A binder that covers charged side chains takes away their water and must offer something in return, while also fitting the nonpolar groups beside them. This site on thaumatin-like pathogenesis-related protein 2 from oat (Avena sativa) poses both problems, with acidic, basic and aromatic residues mingled across its strands and loops. Every structure and binding outcome below is a computed estimate, plausible but unmeasured.

Target sequence: ATFRITNNCGFTVWPAGIPVGGGFQLNSKQSSNINVPAGTSAGRIWGRTGCSFNNGRGSCATGDCAGALSCTLSGQPATLAEYTIGGSQDFYDISVIDGYNLAMDFSCSTGVALKCRDANCPDAYHHPNDVATHACNGNSNYQITFCP

The starting design is a 93-residue minibinder: VEIVDNKTVIVSFDGNKLRLKFEELEDGTLMLTKVEPVTQEGVDEAYVMASYSMDYKVVRINVFVDGKQLLFILEVDKDDDGNSKFGKEIYQQ

Structure prediction before any mutation:
């Protein structure tokens, strides 16, 4: 599956993903792709803000993954795009259980567009026992937009 | 839910069982790395999401099968050596 990440903020965002994506700089109004293999379960993508890195090490104000540019850990606070790419059927959600840091839309081309534009957004998980995950059938094209 | 070891659980539904294996990351959080049927029968197109919460110190597990979604929530504790382990199940749909 292809995740197209668009930064529509007026500031730089550093997208991150585990187990797939690592981390990179994405300037205002730029887009980039993360390619997630079919069979990837329980992945997450988020945006980091207020970062400063030198040779791949530094810090971020939000979403910081132990100071790495390329994340192998999650960070908080972070608005999370969560997914399982099952092959014939995929599942996706937004979670703010571990905090909200950035407005985000998250959609598949054949499914519901999820929107989380403030800390109280109704489309996201706020508690572990919420029910906020949606199915996406036959789609390999996802969009994540920061500051939609 | 059956806790097999510190980082492995078996979830059961409708006479079926899935084994879920997790990896402990550097910060002690748990990430799902493997989903496998316990038997070779009865588990057509079951899919799993899992999400560790740092604030709640739980893992939310969603199982999607036959148009249904099942939800399991497990606490994450530390063993005597400081390694992460599954504690008690605190929610089952």
């Amino acid at each position: 599956a292809t995740f197209r990440i668009t930064n529509n903020c007026g500031f730089t965002v550093w997208p991150a993903g585990i187990p797939v994506g690592g981390g990179f700089q994405l300037n205002s109004k730029q887009s980039s792709n993360i390619n997630v293999p079919a069979g990837t379960s329980a992945g997450r993508i988020w945006g980091r803000t207020g970062c400063s890195f030198n040779n791949g090490r530094g810090s971020c104000a939000t979403g910081d993954c132990a100071g790495a540019l390329s994340c192998t850990l999650s960070g908080q606070p972070a608005t999370l795009a969560e997914y399982t790419i099952g092959g014939s059927q995929d599942f996706y959600d937004i979670s703010v259980i571990d905090g909200y840091n950035l407005a985000m839309d998250f959609s598949c081309s054949t499914g519901v567009a999820l929107k989380c534009r403030d800390a109280n957004c109704p489309d996201a998980y706020h508690h572990p026992n919420d029910v906020a995950t949606h199915a996406c059938n036959g789609n390999s094209n996802y969009q994540i937009t920061f500051c939609p | 839910v059956e806790i097999v070891d510190n980082k492995t659980v078996i979830v059961s539904f409708d006479g079926n069982k899935l084994r879920l294996k997790f990896e402990e990351l550097e910060d002690g959080t748990l990430m799902l790395t493997k989903v496998e049927p316990v038997t070779q029968e009865g588990v057509d197109e079951a899919y799993v999401m899992a999400s560790y919460s740092m604030d709640y110190k739980v893992v939310r597990i969603n199982v999607f099968v036959d148009g249904k979604q099942l939800l399991f929530i497990l606490e994450v504790d530390k063993d005597d050596d400081g390694n992460s382990k599954f504690g008690k199940e605190i929610y089952q749909q």

Each variant is made from, and compared with, the best design so far, called the template. All changes are in the binder.

Once D55I is made, the predicted interaction with the target weakens. In a binder loop, D55 hydrogen-bonds to target Q76 but lies near the like charge of target D98. Isoleucine removes that repulsion and keeps the backbone bond to D98, yet gives up the bond to Q76. Binder S51 and R60 also lose links to target R44 and D93, respectively, so the polar losses may outweigh the relief.

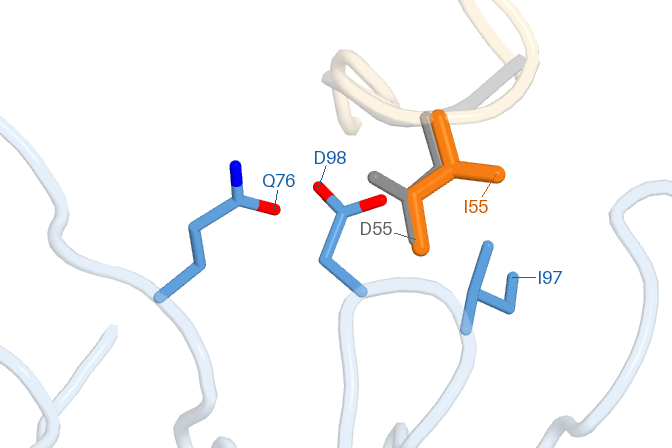
D55I beside target Q76, I97 and D98, with the old side chain gray, the new one orange and target residues blue. In every panel, a dashed line is a polar contact in that particular model; the text counts only contacts that most of the models share.

For L32Y+A50L+R60I+F64N, modelled binding worsens greatly. In the template, L32 and, marginally, A50 meet target A42, R60 forms salt bridges with target E82 and D93, and F64 lies against target F91 and T133. The variant cannot be placed reliably on the target. Crowding, lost charge pairing and lost aromatic packing are all possible causes.

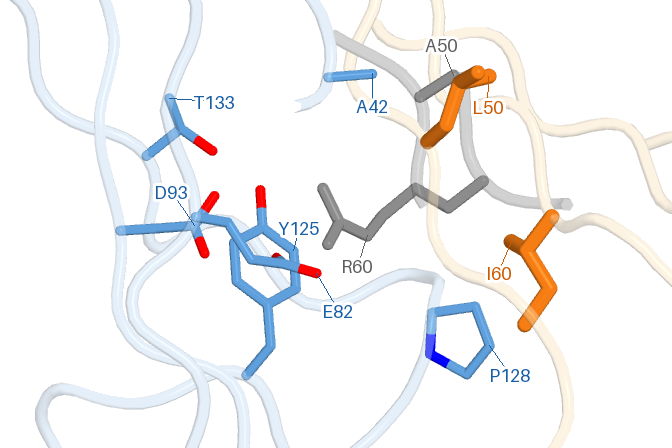
R60I and A50L with target A42, E82, D93, Y125, P128 and T133.

Next is L25W: predicted affinity falls sharply. L25, on strand 3, rests against target L73. Tryptophan reaches further, to target I18, P19 and T72, but binder L32 loses target A42 and binder Y47 loses target Q89. The large ring may win its contacts by disturbing the fit elsewhere.

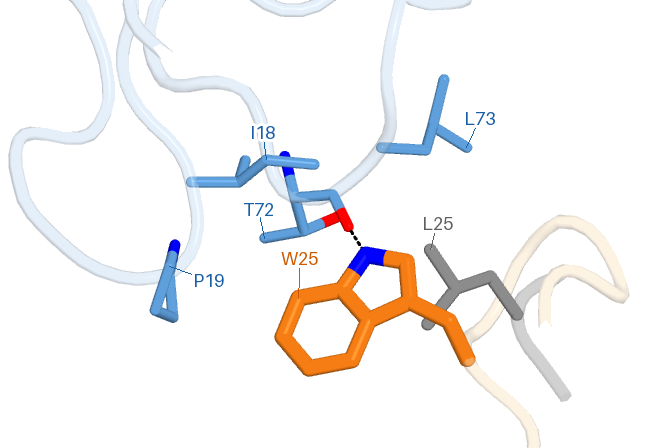
L25W with target I18, P19, T72 and L73.

Think of D55E as a neutral change for predicted binding. Glutamate keeps the charge and the backbone bond to target D98, and trades the bond to target Q76 for packing against D98. That bond is evidently dispensable, so its loss alone is unlikely to explain D55I. The starting design remains the template.

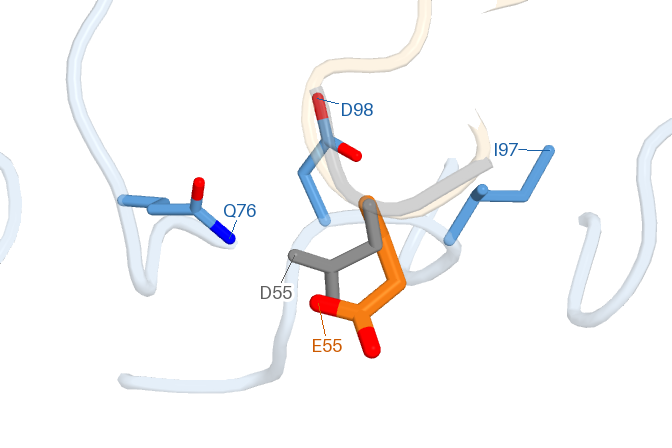
D55E with target Q76, I97 and D98.

With L71T in place, the computed interaction strengthens. Leucine on strand 7 touches target N129, whereas threonine makes no lasting contact. A smaller, polar residue that favors strands may suit this edge of the interface, though the contacts themselves do not explain the gain. This variant becomes the template.

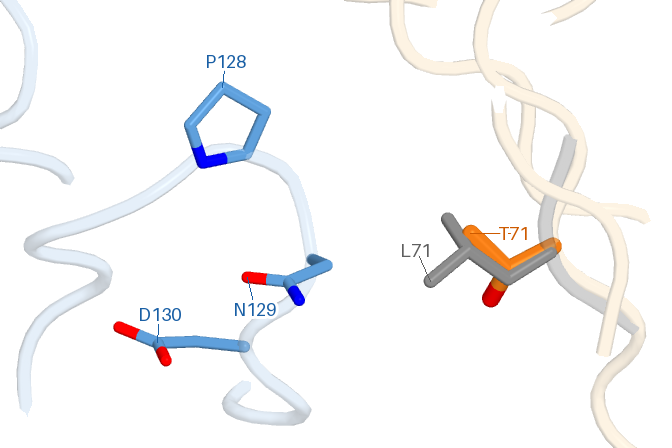
L71T near target P128, N129 and D130.

The consequence of L25Y is much poorer predicted binding. Tyrosine retains target L73 and adds T72, while binder M54 loses touch with target G75. Both aromatic replacements fare badly despite reaching more of the target, which suggests that this position accommodates a compact side chain better.

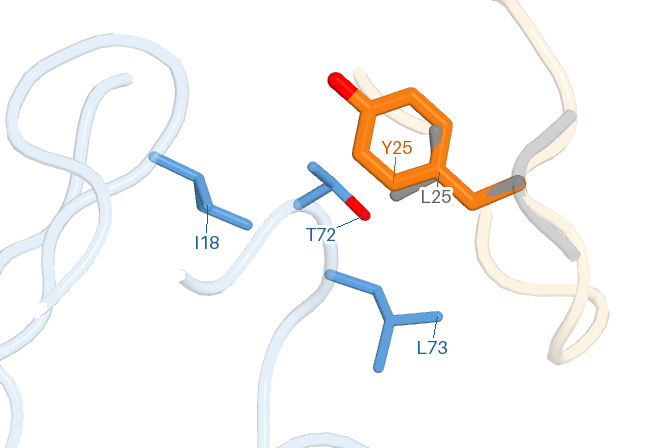
L25Y with target I18, T72 and L73.

Now take M54F: expected affinity improves slightly. Like methionine, phenylalanine in this loop lies against target S74, G75, Q76 and D98 and bonds to D98 through its backbone. With the partners unchanged, the benefit may come from a stiffer, flatter side chain covering the same surface. M54F joins the template.

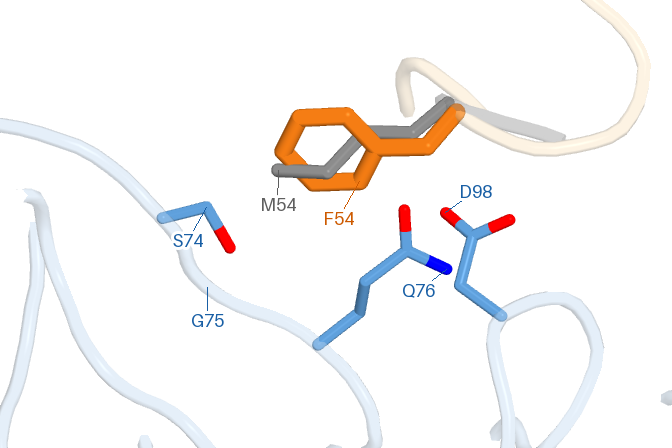
M54F with target S74, G75, Q76 and D98.

Regard L70E as a downgrade to modelled binding. Neither side chain at this strand 7 position holds a contact with the target, so the effect is presumably indirect. Binder R60 loses target P128, and target N129 passes from binder Y91 to Q92 and Q93, hinting that the new charge shifts the neighboring strands.

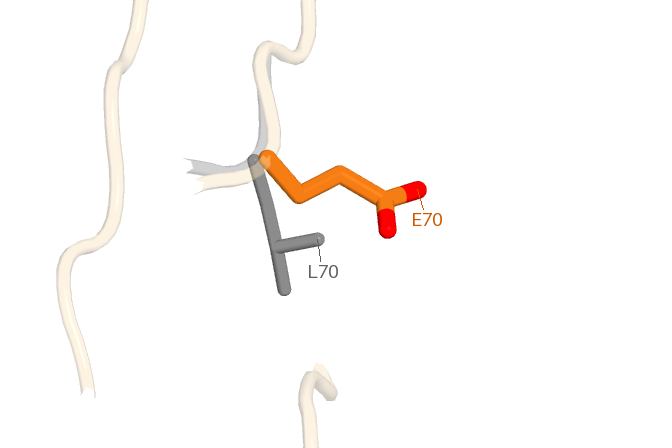
L70E, with no target residue near enough to be drawn.

Once D27F+V48Q+S51Y+Q69M is introduced, the predicted interaction is severely undermined. Binder S51 hydrogen-bonds to target R44 and E82; tyrosine presses against both and bonds to target E82 and S95. F27 keeps the contact with target L73, Q48 adds a backbone bond to target S41, and M69 settles against target F91 and T133. However, binder L25, L32 and Y52 lose their hold on target L73, A42 and R44, respectively. Bulk at position 51 could be prying the surfaces apart, but no single change can be blamed.

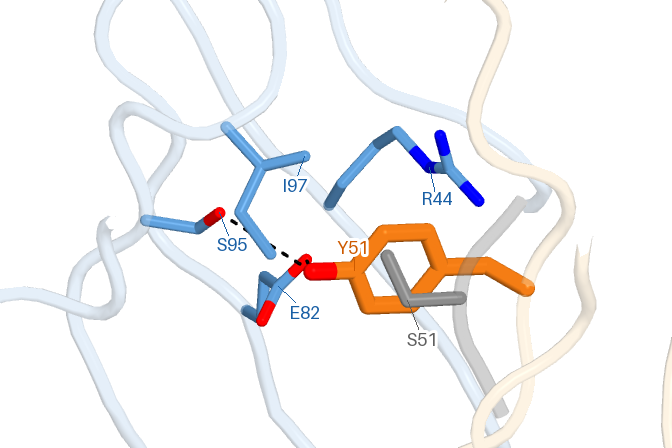
S51Y with target R44, E82, S95 and I97.

In the case of T29E+D55I+V58T+G87D, computed binding improves slightly. T29, on strand 4, has no stable partner, whereas glutamate forms a salt bridge with target R44 and hydrogen-bonds to target S74. Binder S51 and Y52 meanwhile release R44. I55 again gives up target Q76, T58 only grazes target P128, and position 87 stays out of contact. The new charge pair is an attractive explanation, since D55I was unfavorable alone, but it is not tested separately. All four changes enter the template.

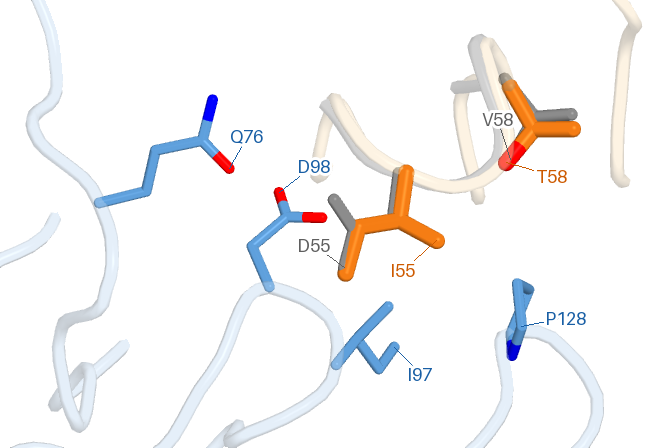
D55I and V58T with target Q76, I97, D98 and P128.

Next comes F54L: predicted affinity declines. Leucine keeps target Q76 and the backbone bond to target D98, but no longer packs against S74 or D98. Methionine and phenylalanine both reach those residues, so leucine is probably too short to span this patch.

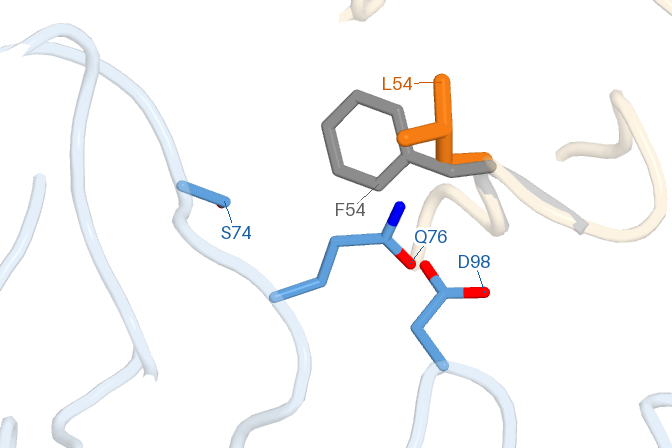
F54L with target S74, Q76 and D98.

Think of F64W as neutral for expected binding. On strand 6, either ring lies against target F91 and T133. There appears to be room for the larger indole but little reward for it, and the template keeps F64.

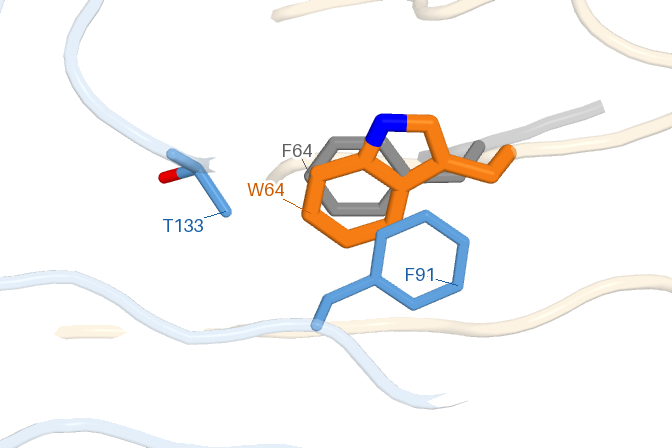
F64W with target F91 and T133.

Once V48S is made, the modelled interaction weakens. Both residues bond to target T84 through the backbone of strand 5, so direct contacts do not account for the loss. Valine's branched side chain favors an extended strand and may hold that backbone in position better.

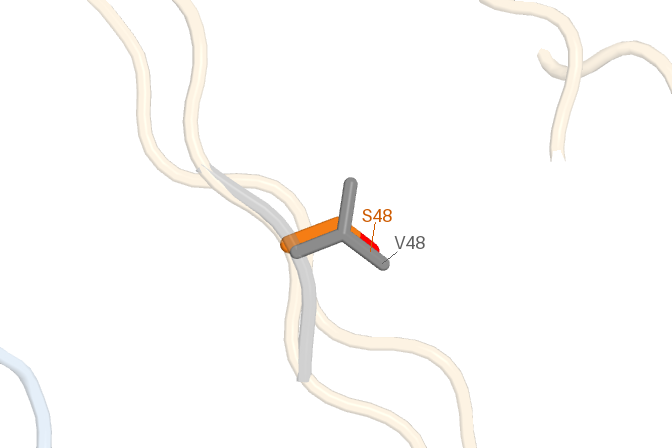
V48S, shown without target residues because none is close enough to draw.

For Y91I, the predicted consequence is poorer binding. Tyrosine on strand 8 leans against target N129, and isoleucine makes no persistent contact. A long, flat ring probably reaches this asparagine where a short, branched chain cannot.

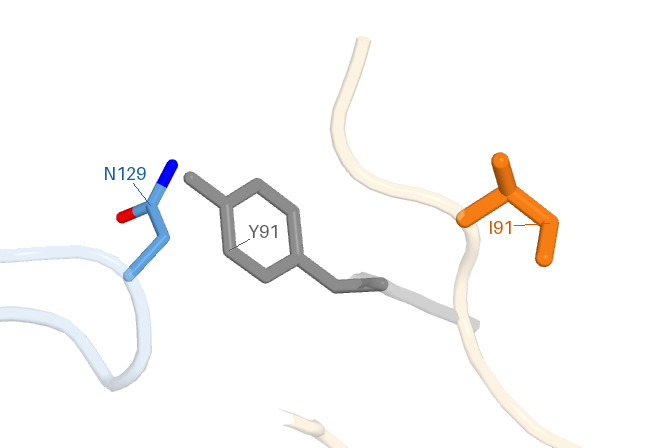
Y91I with target N129.

Consider R60M: computed affinity is maintained. Arginine on strand 6 pairs with target E82 and D93 and touches target Y125. Methionine forfeits the salt bridges but packs against target Y125 and P128. The charge pairs may do little more than repay the cost of shedding water, allowing nonpolar contact to substitute. The template retains R60.

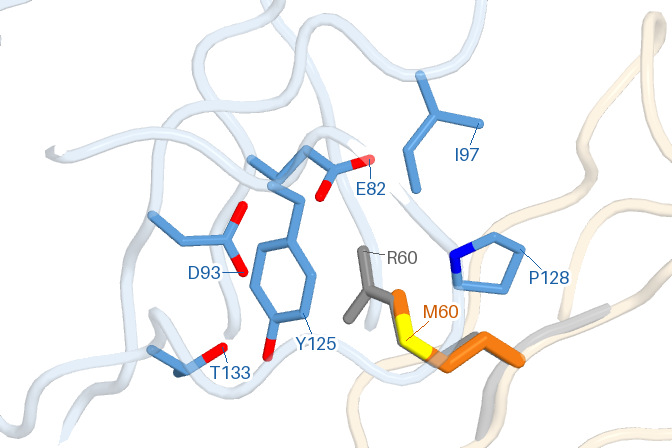
R60M with target E82, D93, I97, Y125, P128 and T133.

Count V48Y as a downgrade to predicted binding. Tyrosine preserves the backbone bond to target T84 and adds contact with target S41, while binder R60 loses its salt bridge to target D93. Since both a smaller and a larger residue do worse, valine's compact, branched shape may be what seats this strand.

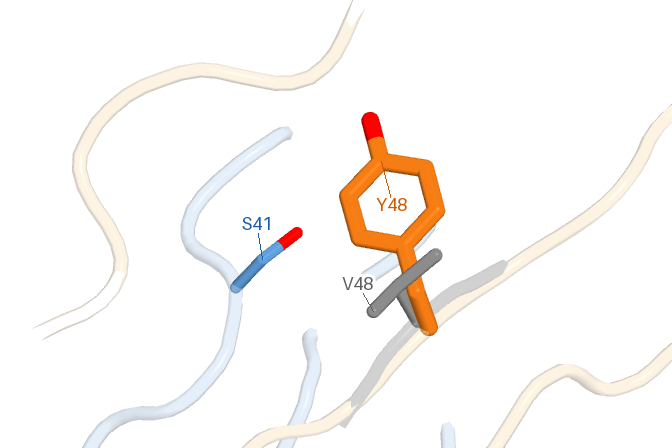
V48Y with target S41.

The best design overall carries T29E+M54F+D55I+V58T+L71T+G87D. It is predicted to bind far better than the starting design, through a confidently modelled interface.

Its sequence is: VEIVDNKTVIVSFDGNKLRLKFEELEDGELMLTKVEPVTQEGVDEAYVMASYSFIYKTVRINVFVDGKQLTFILEVDKDDDGNSKFDKEIYQQ

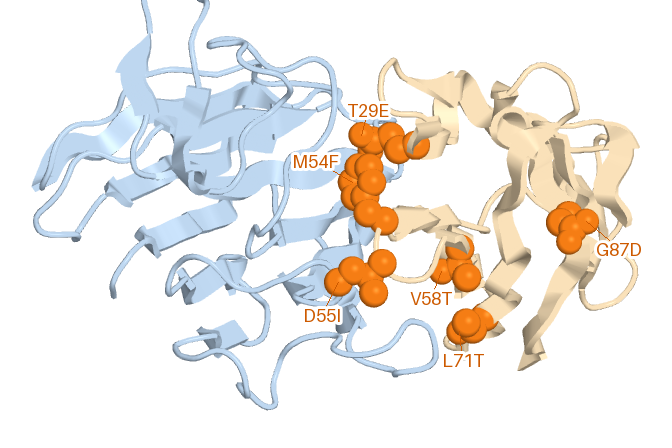
The final complex, with the target pale blue, the binder pale orange and side chains that differ from the start as orange spheres.

The predictions favor a binder that lays strand 5 along the site. Binder Y47 and M49 cover target F91, the backbone of V48 bonds to target T84, and the small hydroxyl side chains of S51 and S53 meet target E82 and D98. The following loop does best with a broad hydrophobic residue at 54, while binder Y56 covers target I97 and P128. Around this core, the favored binder residues are leucine at 25, either phenylalanine or tryptophan at 64, threonine over leucine at 71, and tyrosine at 91. Position 60 accepts a long side chain, whether arginine or methionine. Glutamate at 29 complements target R44, although its support comes only from a combined variant.

The predictions argue against aromatic bulk at binder position 25, serine or tyrosine in place of V48, shorter aliphatic residues at 54 and 91, and glutamate at 70. On this target, they tend to favor side chains that preserve the existing fit over larger ones that add contacts at its expense.